# Refining a minibinder against a bacterial PilT domain protein

The target is a bacterial PilT domain protein, with this sequence: MDLVCFDTQIIIWGVKRQATPGQEDNIDKAKYLINTCEENGIDIMVPSVVVAEILCALEPGLHNAFSELMHRRFIVPPFDTQAALHFAEMWRNKKQIKDESGISRAEMKADFMITATAIARGAKCIYSEDVGLKKFAQDYIDVRPLPSIERQMSIEDAL

The starting minibinder is: GGSSLSREEINNLLTALIIFDILDSSPEERAERRREAANTPSGRELIAAIRRYLAELSQADYDALTPEQRQLIDEFREFLREQRQ

This is the structural model for those sequences.
């Protein structure tokens, strides 16, 4: 069974169905991708740090119900020791990218935790539109942009 | 209150409503989920949050939503009327 990883923005588009102005088309792309993975028996993992980031933007009364939804629909792996080892390796190796990216230290750590968790779980790829994440993660794991719906309808480009 | 909801509050309301709207959902399926949710602590928390947001949702906020989002709100308002017995 193949496993793919989604970052925070993919979940915001595909599950919360929310987008900043100019990104509304990504809602349908992410929804379609989730459905395509489910129809083809591809497991979707969402690292626990992604759930944490989303919960921070939600009123506490929604936390239990949203967390239950995420665990019903996706694999939600923790940041465990194996992920920590991958994190440390990537963090040490990517100093130049971290210094030049302009991304906050906290945001970079979240991106590294997402990537490290995906590697530790053996995900085939991470779906992400984050250029910063791709720059450091591409040496370790395939990072794919959100495909257009036309490309998702093609069997060679699905997943 | 009499003030409109913030963008973040609108997003929270819409997120809460989406939890009831899952694949293959008909209006009848959504209604059943709302009734079942009233029987669990997490579902009651969700319902209470939606009730608070709807109490402050202005007509202008409502009119700015998509037809699908307005339908979910209309359904939830009907559910709340039924709950009052």

All structures and binding effects described here are computed predictions, and none has been measured.

## Round 1: Arg7, Asn12 and Asp21

How would changing the binder's arginine 7 to glutamate, asparagine 12 to proline and aspartate 21 to glutamate affect engagement? Arg7 grazes target Ala19. Asn12 hydrogen-bonds to the backbone of target Ala57 and Glu59 and rests on Leu58, while Asp21 forms a salt bridge with target Arg17.

Predicted engagement weakens sharply, with no reliable bound structure, so the starting design remains the current lead. Proline is the likeliest cause, since it strains the first helix and cannot donate those hydrogen bonds.

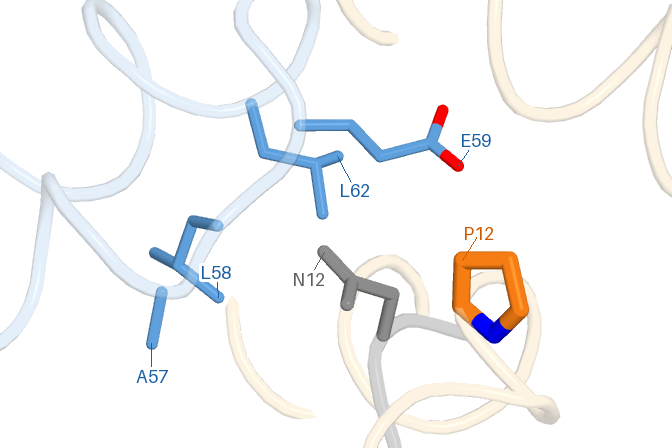
Asparagine 12 to proline beside target Ala57, Leu58 and Glu59, with old side chains gray, new ones orange and target residues blue. Throughout, dashed lines are the polar contacts of just the one model drawn; only those that persist from model to model count as bonds in the text.

## Round 2: Asn12, Thr15 and Leu46

Would asparagine 12 to methionine, threonine 15 to glutamine and leucine 46 to serine disrupt binding? Asn12 holds the target backbone. Thr15 sits against target Lys16, Leu58 and Phe66 and hydrogen-bonds to Gln18. Leu46, in the third helix, covers target Ala65.

Yes, predicted binding is badly disrupted, and the variant is dropped. Its placement is uncertain, but each replacement could hurt: methionine lacks Asn12's amide, glutamine may crowd Thr15's site, and serine offers little nonpolar surface.

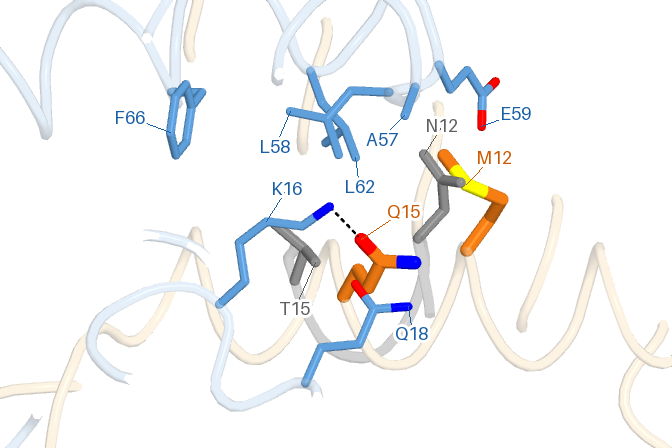
Threonine 15 to glutamine and asparagine 12 to methionine, with target residues including Gln18, Leu58 and Phe66.

## Round 3: Asn11 and Thr15

Would a variant with asparagine 11 to histidine and threonine 15 to glutamate outcompete the current lead? Asn11 lies against target Gln18 and makes a backbone hydrogen bond with it. Thr15 touches the same glutamine and nearby nonpolar side chains.

No, it is predicted to lose heavily, and no convincing complex emerges. Glutamate would bring a charge beside target Leu58 and Phe66, a plausible cost, though histidine may contribute.

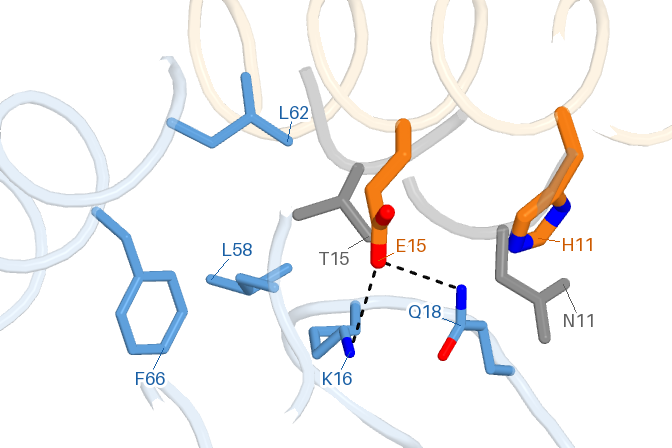
Threonine 15 to glutamate and asparagine 11 to histidine near target Lys16, Gln18, Leu58 and Phe66.

## Round 4: Ile19

How would isoleucine 19 to methionine change engagement? Ile19, in the first helix, lies on a nonpolar patch formed by target Ala65, Phe66 and Leu69.

It greatly strengthens predicted engagement, and the variant becomes the current lead. Met19 touches the same three residues, and binder Asp21 gains a backbone hydrogen bond with target Arg17. The flexible, unbranched side chain probably fits the patch more closely and lets the neighboring loop settle.

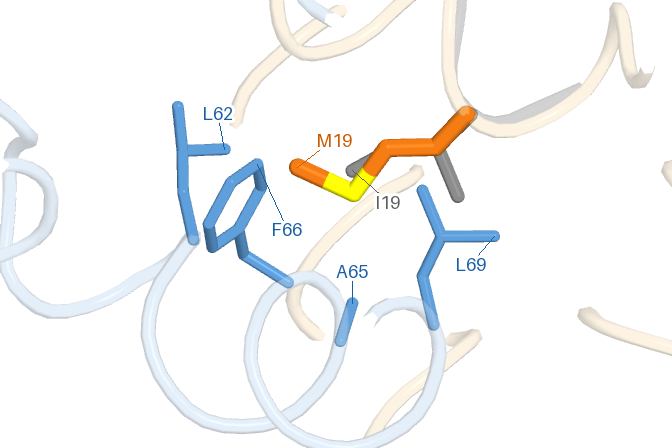
Isoleucine 19 to methionine beside target Leu62, Ala65, Phe66 and Leu69.

## Round 5: Ala49 and Tyr53

Would alanine 49 to threonine and tyrosine 53 to leucine, both in the third helix, disrupt binding? Ala49 only brushes target Glu59 and Leu62. Tyr53 leans on Glu59 and hydrogen-bonds to it.

No, predicted binding improves, and both replacements join the current lead. Thr49 now packs against target Leu62, while Leu53 hardly reaches Glu59. Better coverage of Leu62 may outweigh the lost hydrogen bond, although neither replacement is tested alone.

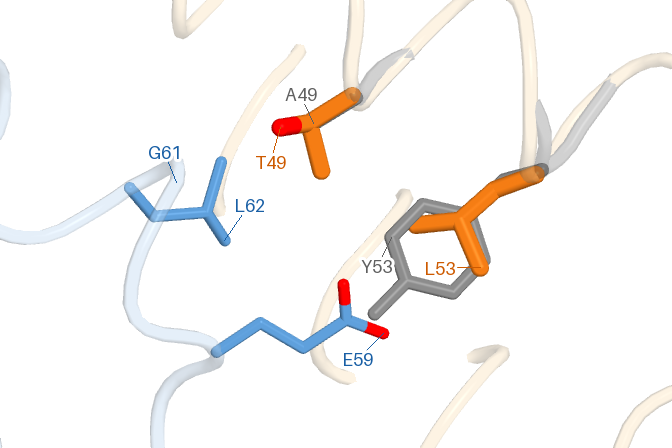
Alanine 49 to threonine and tyrosine 53 to leucine near target Glu59, Gly61 and Leu62.

## Round 6: Asn11 and Ile22

Would asparagine 11 to arginine with isoleucine 22 to valine outcompete the current lead? Asn11 contacts target Gln18, and Ile22, in the loop after the first helix, rests on target Leu69 and Arg73.

Plausibly not; the predictions are about even, so the current lead stays. Arg11 keeps both interactions with Gln18, whereas the shorter Val22 merely skims Arg73. The packing at position 22 may add little.

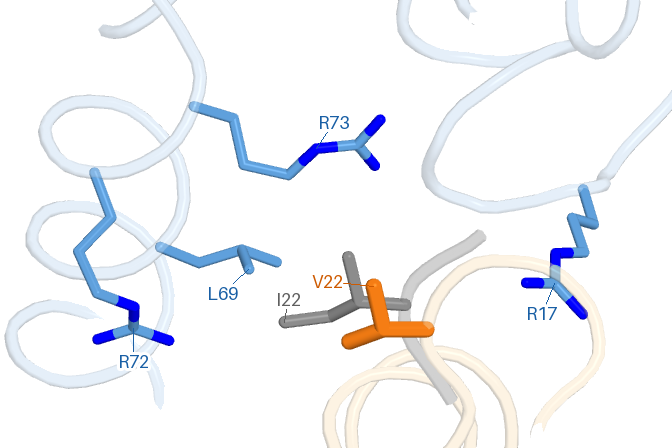
Isoleucine 22 to valine near target Arg17, Leu69, Arg72 and Arg73.

## Round 7: Asn11, Glu45 and Leu46

How would asparagine 11 to aspartate, glutamate 45 to arginine and leucine 46 to isoleucine change engagement? Asn11 meets target Gln18, Glu45 hydrogen-bonds to target Asn64, and Leu46 covers target Ala65.

Predicted engagement is much weaker, and the variant is set aside. Asp11 and Ile46 keep their partners, but Arg45 finds no lasting contact, and binder Ser42 loses its hold on target Asn64 and Glu68. The damage therefore seems to lie along the third helix.

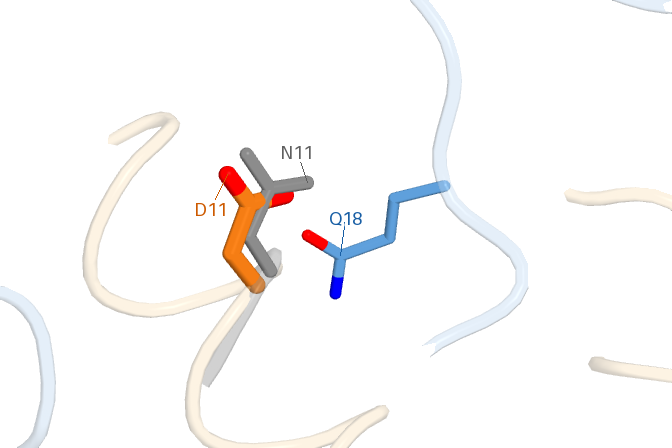
Asparagine 11 to aspartate beside target Gln18.

## Round 8: Asn11 and Arg34

Would asparagine 11 to arginine and arginine 34 to methionine disrupt binding? Asn11 lies on target Gln18, while Arg34, in the second helix, has no regular partner on the target.

No, predicted binding looks undisturbed, and the current lead is kept. Arg11 preserves the Gln18 contacts, and Met34 also stays off the interface. Binder Ile22 slips from target Leu69 and Arg73, again suggesting that this packing is secondary.

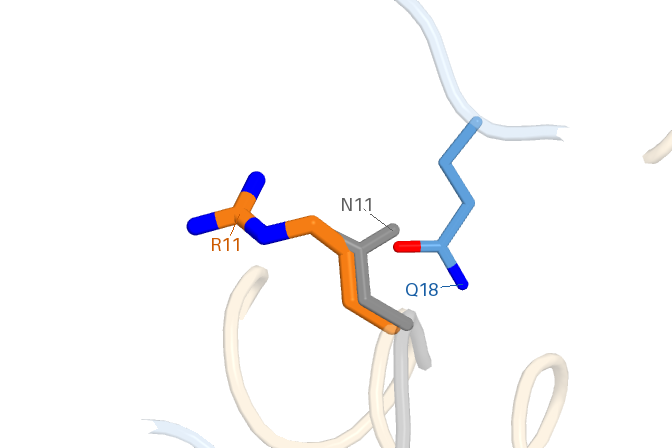
Asparagine 11 to arginine beside target Gln18.

## Round 9: Met19

Would the methionine 19 to tyrosine variant outcompete the current lead? Met19 fills the patch made by target Ala65, Phe66 and Leu69.

No, it is predicted to lose, so methionine stays. Tyr19 touches the same residues, and the contacts alone do not explain the difference. A rigid ring may follow this surface less well than a flexible chain.

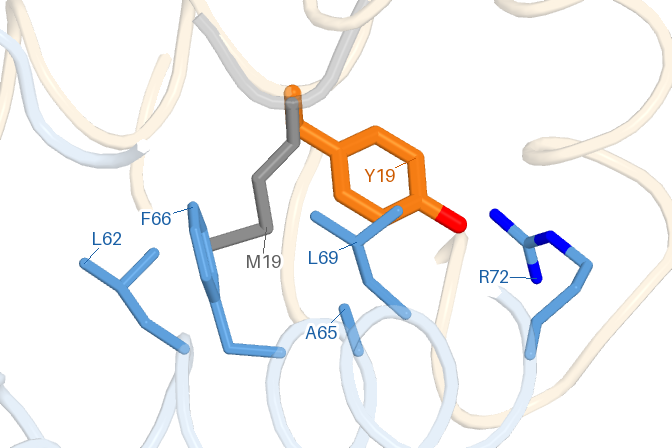
Methionine 19 to tyrosine among target Leu62, Ala65, Phe66, Leu69 and Arg72.

## Round 10: Ile10, Asn11 and Leu23

How would isoleucine 10 to valine, asparagine 11 to aspartate and leucine 23 to threonine change engagement? Ile10 makes no consistent target contact, Asn11 meets target Gln18, and Leu23, in the loop, leans on target Arg73.

They strengthen predicted engagement, and all three enter the current lead. Val10 remains off the interface, Asp11 keeps the Gln18 contacts, and Thr23 lightly touches target Arg17, Asn35, Glu38 and Arg73. Threonine may suit those polar surroundings, but the contacts give no clear explanation, and no single replacement can be credited.

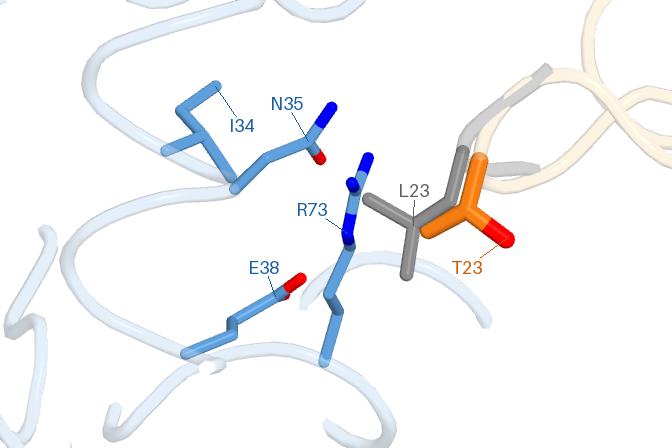
Leucine 23 to threonine near target Ile34, Asn35, Glu38 and Arg73.

## Round 11: Glu8, Asp24 and Ser42

Would glutamate 8 to aspartate, aspartate 24 to asparagine and serine 42 to aspartate disrupt binding? Glu8 grazes target Ala57. Asp24 forms salt bridges with target Arg17 and Lys31. Ser42 touches target Asn64 and hydrogen-bonds to Glu68.

Yes, predicted binding suffers, and none is kept. Asp8 loses touch, and neutral Asn24 gives up both salt bridges. Asp42 hydrogen-bonds to target Asn64 as binder Glu45 loses that bond, but it puts a negative charge near target Glu68. Poorer charge matching probably outweighs the packing gained by binder Ile18 and Glu45.

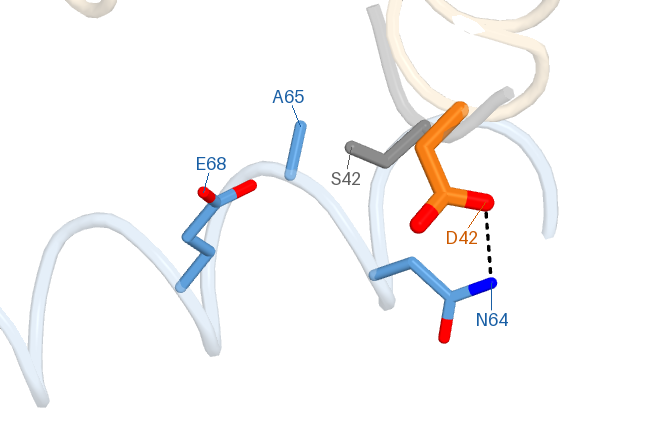
Serine 42 to aspartate beside target Asn64, Ala65 and Glu68.

## Round 12: Asp11, Ile18 and Met19

Would aspartate 11 to arginine, isoleucine 18 to asparagine and methionine 19 to leucine together outcompete the current lead? Asp11 contacts target Gln18, Ile18 lies along target Arg17, and Met19 spans target Ala65, Phe66 and Leu69.

No, the variant is expected to lose and is discarded. Arg11 keeps its contacts, and Asn18 trades packing for a hydrogen bond to the backbone of target Lys16. Leu19 misses target Leu69, and binder Thr15 leaves target Phe66. Reduced nonpolar contact is the likely cost.

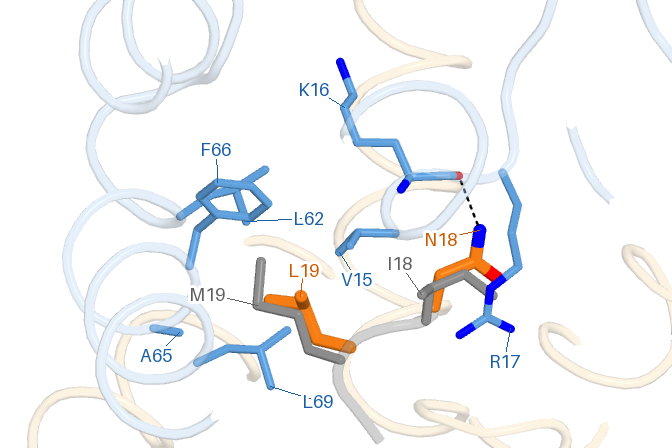
Methionine 19 to leucine and isoleucine 18 to asparagine, with target residues including Lys16, Arg17, Phe66 and Leu69.

## Round 13: Asp21, Arg52 and Leu53

How would aspartate 21 to alanine, arginine 52 to lysine and leucine 53 to valine change engagement? Asp21 holds target Arg17 through a salt bridge and a backbone hydrogen bond. Arg52 pairs with target Glu59, which Leu53 only brushes.

Predicted engagement falls steeply, with no dependable placement, so the current lead stands. Alanine cannot form Asp21's salt bridge, and lysine may imitate Arg52 poorly, potentially loosening both sides of the interface.

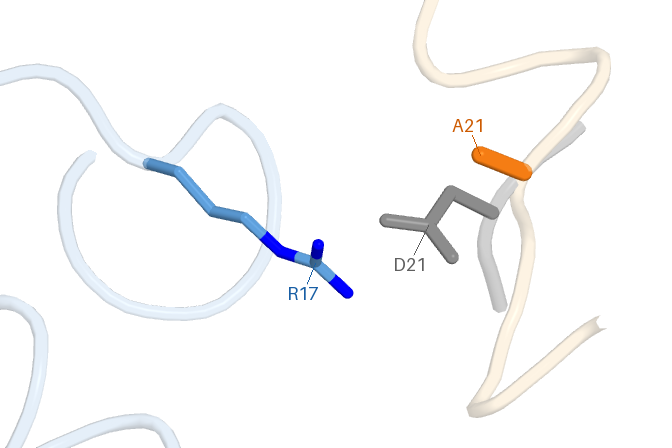
Aspartate 21 to alanine beside target Arg17.

## Round 14: Ile18, Ser42 and Leu46

Would isoleucine 18 to methionine, serine 42 to threonine and leucine 46 to aspartate disrupt binding? Ile18 rests on target Arg17, Ser42 contacts target Asn64 and Glu68, and Leu46 covers target Ala65.

Yes, severely, according to the prediction, and the variant is dropped without a trustworthy bound structure. Asp46 is the chief suspect, since it would press a charge against a nonpolar spot, but the other replacements may share the blame.

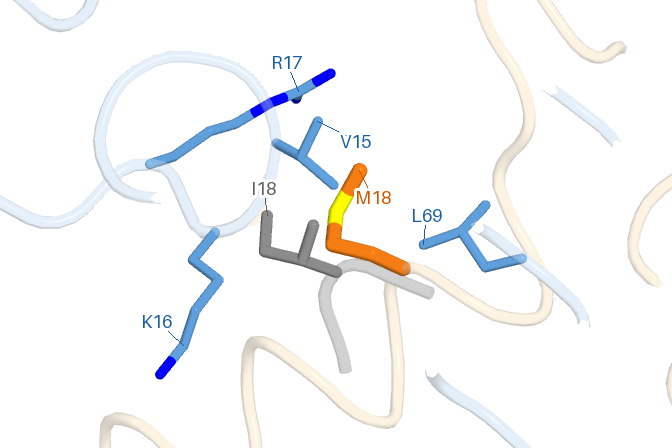
Isoleucine 18 to methionine near target Val15, Lys16, Arg17 and Leu69.

## Round 15: Glu9, Ile18 and Asp21

Would glutamate 9 to tyrosine, isoleucine 18 to aspartate and aspartate 21 to valine outcompete the current lead? Glu9 sits near the like charge of target Glu59. Ile18 packs along target Arg17, and Asp21 bonds to that arginine.

No, the variant is predicted to lose by a wide margin and is not kept. Tyr9 makes no stable contact. Asp18 takes over the Arg17 salt bridge and Val21 the packing. Binder Ile22 gains a backbone hydrogen bond with target Arg73, but Thr15 loses target Phe66. The position of the salt bridge seems to matter as well as its presence.

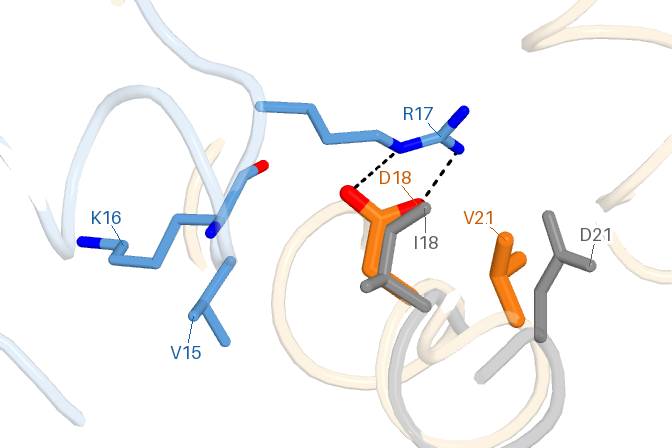
Isoleucine 18 to aspartate and aspartate 21 to valine near target Val15, Lys16 and Arg17.

## Round 16: Asn12 and Ser42

How would asparagine 12 to glutamine and serine 42 to alanine change engagement? Asn12 bonds to the backbone of target Ala57 and Glu59 and touches Leu58 and Leu62. Ser42 contacts target Asn64 and hydrogen-bonds to Glu68.

They weaken predicted engagement, leaving the current lead in place. Gln12 keeps the hydrogen bonds but packs on Glu59 instead of Leu62, and Ala42 cannot bond to Glu68. Binder Glu9 is no longer close to target Glu59, but Thr15 loses target Phe66. The longer glutamine may nudge the first helix, and the missing hydroxyl may also count.

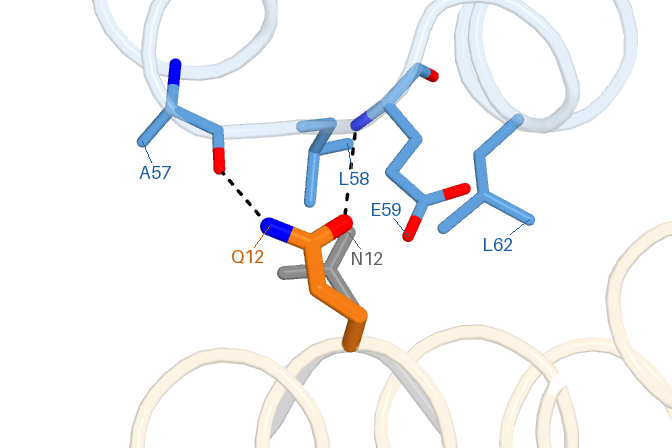
Asparagine 12 to glutamine beside target Ala57, Leu58, Glu59 and Leu62.

## What does this target want from a binder?

The best design carries Val10, Asp11, Met19, Thr23, Thr49 and Leu53, from rounds 4, 5 and 10. Its interface is confidently modelled, and it is predicted to bind far better than the starting design.

Its sequence is: GGSSLSREEVDNLLTALIMFDITDSSPEERAERRREAANTPSGRELIATIRRLLAELSQADYDALTPEQRQLIDEFREFLREQRQ

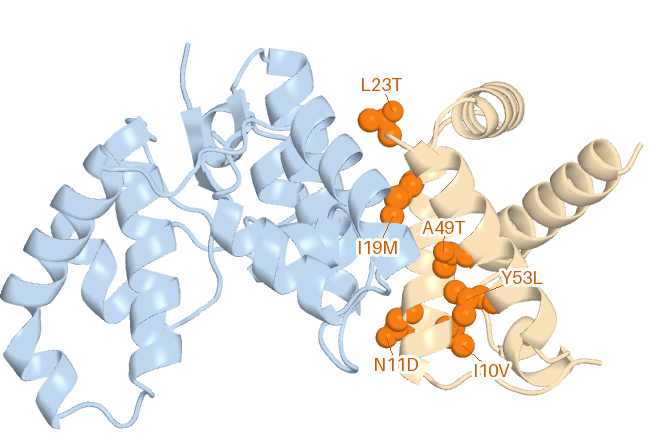
The final complex, with the target pale blue, the binder pale orange and side chains that differ from the start as orange spheres.

The predictions favor a closely fitted nonpolar center. The clearest preference is for flexible methionine at binder position 19, over target Ala65, Phe66 and Leu69, rather than isoleucine or tyrosine. Binder Ala16 and Thr49 cover target Leu62, Leu46 covers Ala65, and Ile18 lies along Arg17. Short polar side chains border this center: binder Asn12 bonds to the target backbone, and Thr15 reaches target Gln18 and Phe66.

Around the edge, the predictions favor matched charges and hydrogen bonds. Binder Asp21 pairs with target Arg17, Asp24 with Arg17 and Lys31, and Arg52 with Glu59. Binder Ser42 bonds to target Glu68, and Glu45 to Asn64. Position 11 is more tolerant, keeping its Gln18 contacts as asparagine, aspartate or arginine.

The predictions argue against proline or longer side chains at binder position 12, longer polar ones at 15, polar ones at 46, a negative charge facing target Glu68, and removing the aspartates at 21 and 24. These cautions come from combined replacements, so they are less certain than the preference at position 19.